The starting design was an 85-residue minibinder, modelled with three helices against an octopus gamma-glutamylcyclotransferase. All structures and binding effects described here were inferred by computation, not observed in experiments.

Target sequence: MTGTFFYFAFGSNLLKERLLINNKTAIFKTVAKLENYCLKFAHKSITWCGHAATIVESKHDVVWGVVYEMNTSNMDSLDKQEGVDQNIYRPIEVRVKSMNDVTYDCRTYQLLGRDFGDPSPQYKDIIVRGALASGIPNDYIEFLKSIPDNGNKKKVPIYDEILSLLENSK

Starting binder sequence: VKRKSAAEYQALYEEADARYEAAIDAGDPPAVNKAALDKIFYEQVLAYDEAEANGDAEARDRVERDYEQFRRWVAETLGVELPPL

Here is the predicted structure of the unmutated complex.
Amino acid sequence: MTGTFFYFAFGSNLLKERLLINNKTAIFKTVAKLENYCLKFAHKSITWCGHAATIVESKHDVVWGVVYEMNTSNMDSLDKQEGVDQNIYRPIEVRVKSMNDVTYDCRTYQLLGRDFGDPSPQYKDIIVRGALASGIPNDYIEFLKSIPDNGNKKKVPIYDEILSLLENSK
Amino acid sequence: VKRKSAAEYQALYEEADARYEAAIDAGDPPAVNKAALDKIFYEQVLAYDEAEANGDAEARDRVERDYEQFRRWVAETLGVELPPL
């Protein structure tokens, strides 16, 4: 039997339909928090037309996200999707806790950028939709909604694709 | 070799950012990747030097540790040798 691993998502992959486009073995496991990190947006993303989500060590801050269970066979595919395309995310290992205080050791991805800026409205919309669908705490969702966006009006093809998938799934 | 000032590293970062934008517009993935790696290097040098100037040894050591792990990962996955801090 092939092994599995846990993946902690805090950006667009909060929305399962987004993750499943490229990672068909992903199974939602739980909502969880990563302590002593904060959410930031750094480096412009060609895909999203705005600064890309990352996490930065920050005492007493919390990042909420989702844990997926995935086949180990998808690890190289996920690393390539995150790592080398446009923003050069590196894999790291983090420990997260569910609302019921269950601990998960997860792979996640961090961009080492300091060029902080704003996400596109399209990117932020996907993140908020994912947080709502996954059951992330309302206080954190209000925080996500409060993040300024860059007002992007250019077409974002992946955003349109995701919206189409959501419409067809009804 | 004399270390560059914060202003000089910032200028190098801005030049790399301009190359990054141009490579995206040109649809040139190798150029996008090279510019992105340059951006990251200059950002980490700036973060390292800022932590040093502030006397924040914990932050300085964290930047060095994280960048070194990143250098190793890039060498293994992309075959690219990044400069040390």

On binder helix 1, Y20 and E21 made polar contacts with target K44, and I24 lay against target I46. Helix 2 crossed target H43 and I88 and reached the target loop from L112 to D115. Helix 3 gathered D66, Q69, F70 and W73 around target R90, on a strand. Each trial changed the best design so far, called the template, and was compared with it.

## Trial 1: positions 44 and 70

With Q to L at position 44 and F to M at position 70, predicted binding stayed about where it was. On helix 2, L44 still touched target L112 but could not make glutamine's hydrogen bond to its backbone. On helix 3, M70 kept the ring's contacts with target R90 and L112 and lost target I88. Flexible, nonpolar methionine seemed a passable substitute for phenylalanine, at least in this pairing. The starting design remained the template.

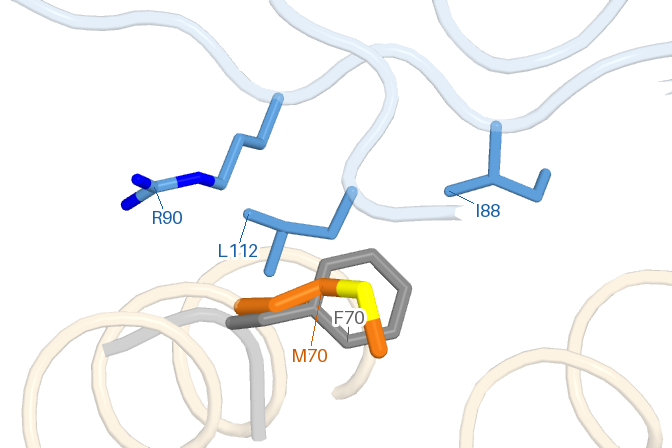
F to M at position 70 beside target I88, R90 and L112, with the old side chain gray, the new one orange and target residues blue. These views use one predicted model apiece and draw its polar contacts as dashes; the text follows the consensus of the predictions, so the two can differ.

## Trial 2: positions 39 and 43

When introduced together, K to Q at position 39 and E to A at position 43 severely impaired predicted binding. Both sat on helix 2. Q39 stayed against target H43 and added a hydrogen bond to it. E43 had touched target G113 and R114 and hydrogen-bonded to the backbone of R114 and D115, whereas alanine merely rested against R114. Losing that hold on the loop was the likelier cause, though the changes were not separated. Neither was kept.

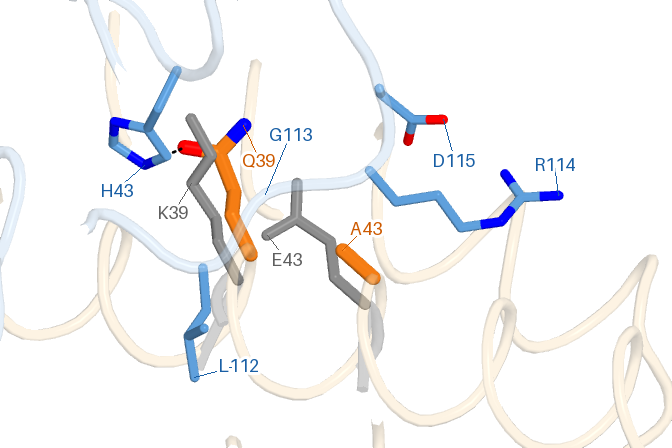
E to A at position 43 and K to Q at position 39, with target H43 and L112 through D115.

## Trial 3: position 36

Introduced alone, A to L at position 36 gave an improved predicted affinity. This helix 2 alanine had only grazed target Q86 and I88, while leucine reached target H43, N87 and I88. The longer nonpolar side chain probably filled space that a methyl group had left open. Elsewhere, binder E21 settled against target K44 and binder L78 against target I88, while binder K39 and Q44 drew away from target H43 and L112, respectively. The design with L36 became the template.

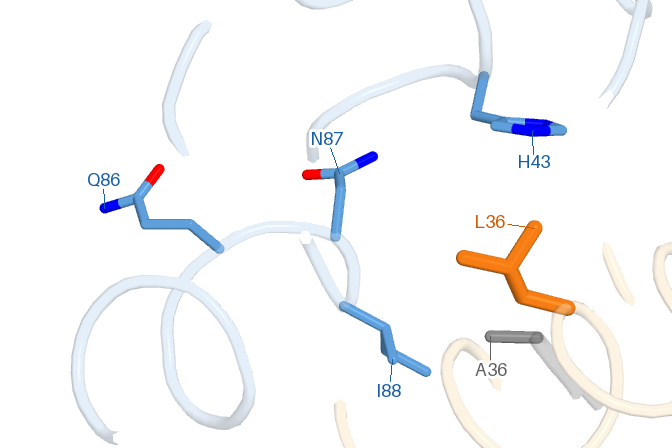
A to L at position 36, with target H43, Q86, N87 and I88.

## Trial 4: position 73

With W to T at position 73, predicted binding fell sharply. From helix 3, the tryptophan had spanned target D79, R90 and P91 and hydrogen-bonded to the backbone of target Y89. Threonine hardly reached that surface. An indole offers both a broad face and an NH donor far from the main chain, and a short side chain apparently could replace neither. The template kept W73.

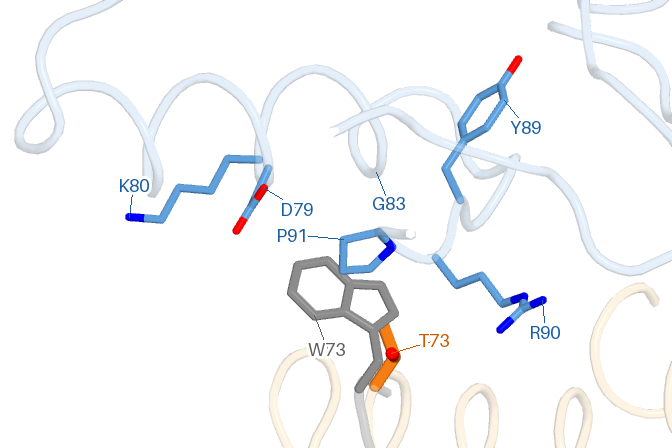
W to T at position 73, with target residues including D79, Y89, R90 and P91.

## Trial 5: positions 43 and 44

When made in the template, E to Y at position 43 and Q to N at position 44 greatly weakened predicted binding. On helix 2, E43 had touched target G113 and hydrogen-bonded to the backbone of target R114, while Q44 only brushed G113. The changed binder could not be placed reliably, so there were no new contacts to interpret. A bulky ring may have suited the loop poorly compared with a carboxylate, but N44 could also have contributed. Both changes were dropped.

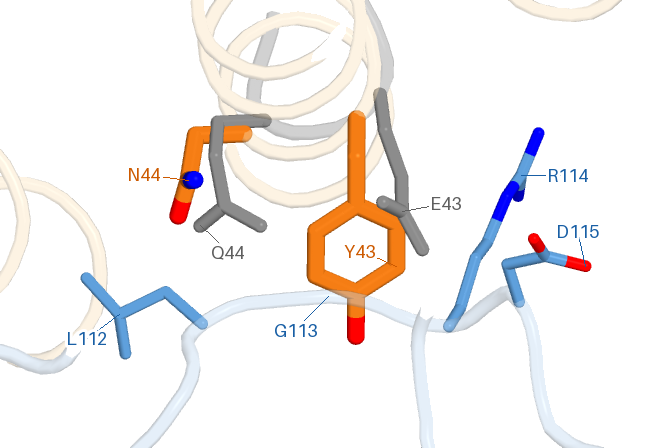
E to Y at position 43 and Q to N at position 44, with target L112 through D115.

## Trial 6: position 69

Placed in helix 3, Q to I at position 69 gave a lower computed affinity. Glutamine had hydrogen-bonded to target R90 and to the backbone of target P91. Isoleucine leaned on R90 but had no polar group for either bond, which probably explained the decline. Binder L78 also lost touch with target I88. The template kept Q69.

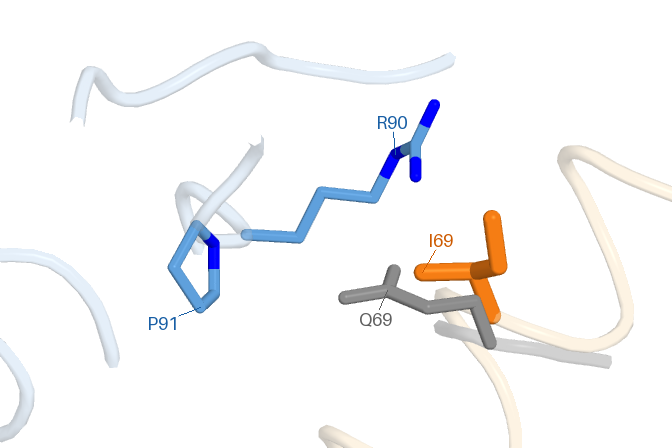
Q to I at position 69, with target R90 and P91.

## Trial 7: positions 27 and 69

With G to L at position 27 and Q to E at position 69, modelled binding went down. In a binder loop, where glycine had made no lasting contact, L27 just skimmed target I46. E69 formed a salt bridge with target R90 but lost the hydrogen bond to the backbone of target P91. Glutamate has glutamine's shape without its amide donor, so the new charge pairing may not have repaid the lost bond, although L27 could have shared the blame. Neither change was carried forward.

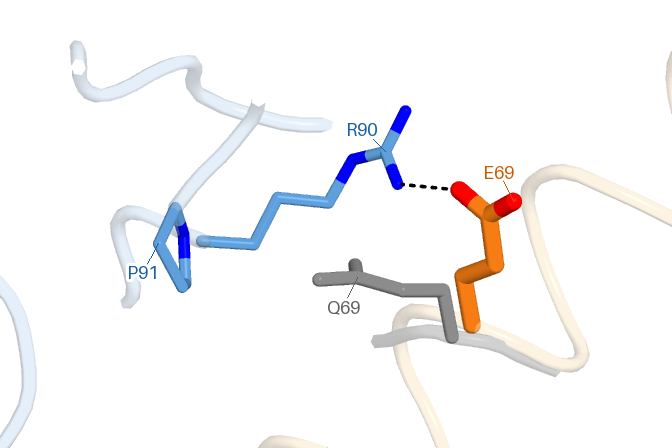
Q to E at position 69, with target R90 and P91.

## Trial 8: positions 32 and 37

When introduced into helix 2, V to W at position 32 and L to V at position 37 badly impaired predicted binding. W32 lay against target I46 as valine had, finding no new partner for its bulk. The shortened V37 almost lost the contact that leucine had made with target I88. Binder I24 also left target K44, while binder R62 met target E57. Crowding near target I46, poorer coverage of I88, or both could have been responsible. The template was unchanged.

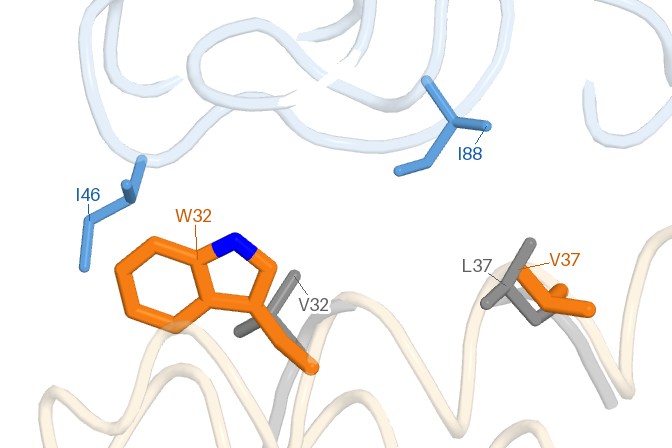
V to W at position 32 and L to V at position 37, with target I46 and I88.

## Trial 9: position 33

On its own, N to L at position 33 gave a reduced predicted affinity. Both side chains touched target I88, but their neighbours on helix 2 fared differently. After the change, binder L36 lost target N87 and I88, and binder L37 lost I88 too. Another leucine seemed to disturb an existing fit, a reminder that added hydrophobicity can cost contacts nearby. N33 stayed.

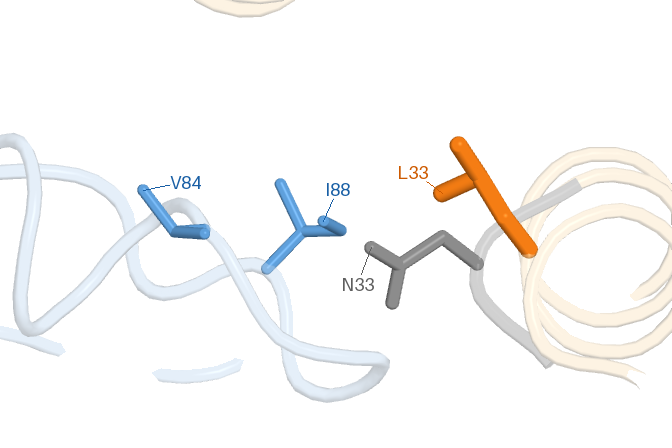
N to L at position 33, with target V84 and I88.

## Trial 10: positions 36 and 74

With L to V at position 36 and V to Y at position 74, computed binding declined. V36 retained target H43 and I88 but no longer reached N87. On helix 3, Y74 rested on target I88, which valine had scarcely met. Amid other shifts, binder L78 lost I88 and binder W73 lost its bond to the backbone of target Y89. Shorter reach at position 36 or displacement by the tyrosine may have outweighed the new contacts. Neither change was retained.

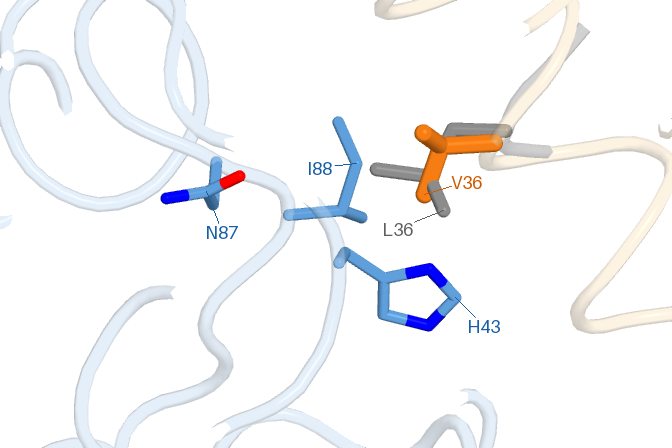
L to V at position 36, with target H43, N87 and I88.

## Trial 11: positions 70 and 78

When introduced into helix 3, F to I at position 70 and L to F at position 78 strongly impaired predicted binding. F70 had bridged target I88, R90 and L112, and L78 had also touched I88. No dependable arrangement emerged for the new complex, leaving the cause uncertain. Isoleucine branches close to the backbone and may have fitted less readily than phenylalanine or methionine, or the ring at position 78 may have been too bulky. The template stood.

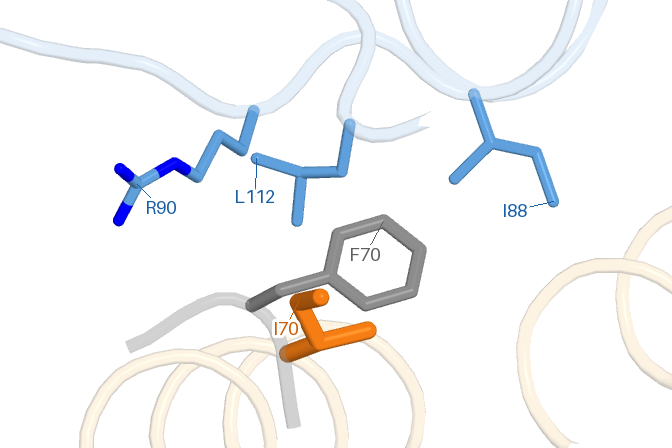
F to I at position 70, with target I88, R90 and L112.

## Trial 12: position 69

Introduced into the binder, Q to P at position 69 gave a weaker predicted affinity. Proline made only glancing contact with target R90, and the hydrogen bonds to R90 and the backbone of target P91 disappeared. Proline can also strain a helix, but the missing P91 bond was shared with the isoleucine and glutamate variants, which pointed to the amide as the useful feature. Q69 was retained.

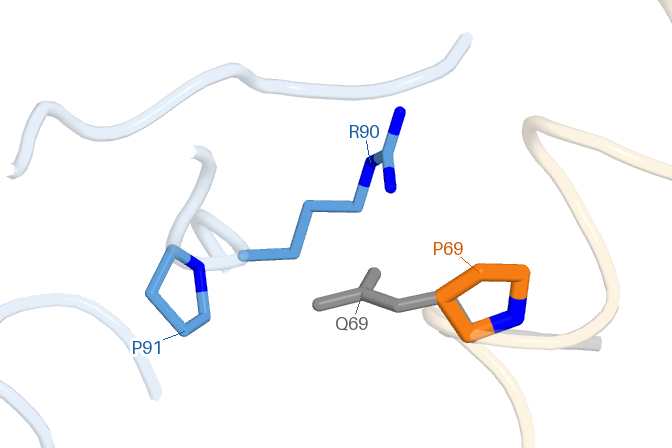
Q to P at position 69, with target R90 and P91.

## Trial 13: positions 28 and 36

With D to E at position 28 and L to I at position 36, predicted binding dropped. Neither acid at binder loop position 28 made lasting contact with the target. I36 kept target N87 but lost H43 and I88, and binder L78 also came off I88. Position 36 was therefore the likelier cause. Since isoleucine and leucine are the same size, the position of the branch seemed to matter. Both changes were discarded.

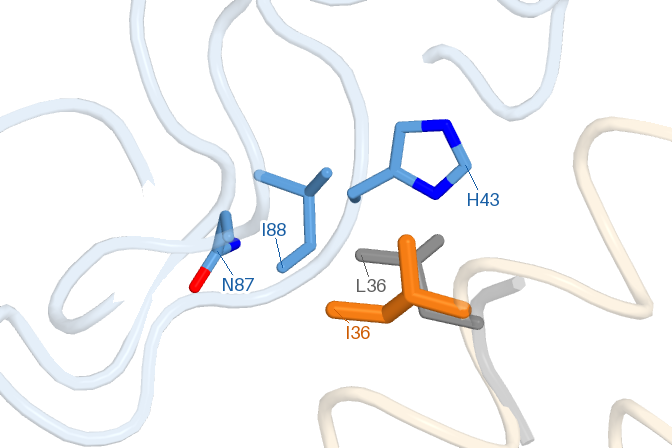
L to I at position 36, with target H43, N87 and I88.

## Trial 14: positions 27 and 32

When introduced into the template, G to E at position 27 and V to A at position 32 improved predicted binding. The two positions traded roles at target I46: E27 lay against it where glycine had offered nothing steady, while A32 largely gave up valine's contact. Glutamate's methylene groups can cover a nonpolar neighbour while its charge stays in water. New hydrogen bonds also joined binder Y20 to target N87 and binder N33 to the backbone of target V84, suggesting a better seating, though neither change could be credited alone. Both joined L36 in the new template.

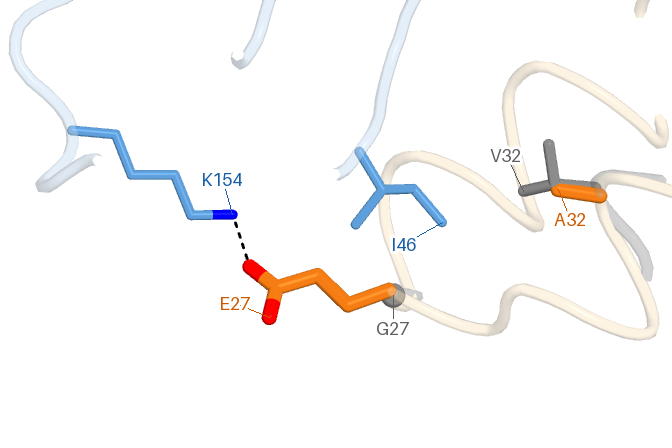
V to A at position 32 and G to E at position 27, with target I46 and K154.

## Trial 15: positions 39 and 70

Introduced together, K to N at position 39 and F to R at position 70 gave a severely compromised predicted affinity. In this template, K39 had formed a salt bridge with target D115, and F70 had lain across target I88, R90 and L112. The variant's position on the target was too uncertain to assign contacts. Asparagine could not make that salt bridge, and arginine would have brought positive charge beside target R90 and its nonpolar neighbours, so either change might have hurt. Neither was kept.

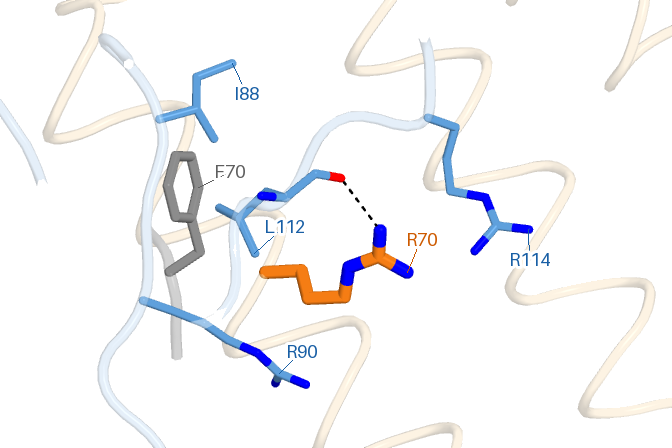
F to R at position 70, with target I88, R90, L112 and R114.

## The resulting design

The best design overall came from trial 14 and was predicted to bind better than the start, with a confidently modelled interface. It carried G to E at position 27, V to A at position 32 and A to L at position 36.

Final binder sequence: VKRKSAAEYQALYEEADARYEAAIDAEDPPAANKALLDKIFYEQVLAYDEAEANGDAEARDRVERDYEQFRRWVAETLGVELPPL

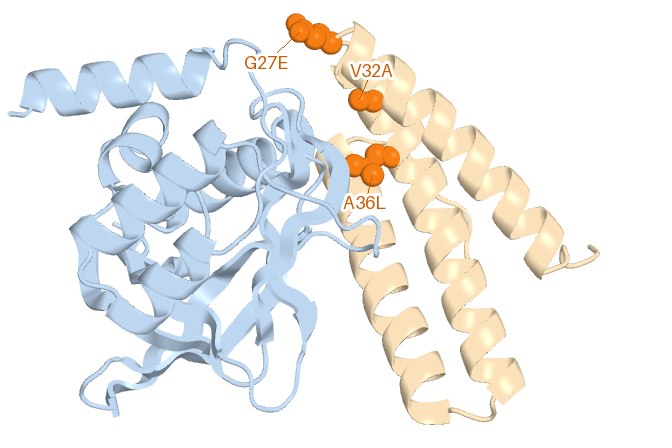
The whole final complex, with the target pale blue, the binder pale orange and side chains that differ from the start as orange spheres.

The predictions favored a well-fitted, mostly nonpolar cover over target I88, supplied by binder L36, L37, F70, W73 and L78, with polar N33 alongside. At position 36 they preferred leucine to alanine, and probably to valine or isoleucine. Around target R90 and P91, they favored a broad tryptophan at binder position 73 and glutamine's hydrogen-bonding amide at 69.

Paired changes gave less certain support for phenylalanine or methionine at binder position 70, glutamate at 43 to hold the backbone of target R114, and glutamate at 27 with a small residue at 32 near target I46. Salt bridges from binder E21, K39 and D66 to target K44, D115 and R90, respectively, completed the interface, but none was tested alone.

The predictions argued against shrinking binder W73, removing the amide of Q69 or putting leucine at position 33. More tentatively, they disfavored replacing binder E43, shortening L37, adding bulk at 32, or placing isoleucine or a positive charge at 70.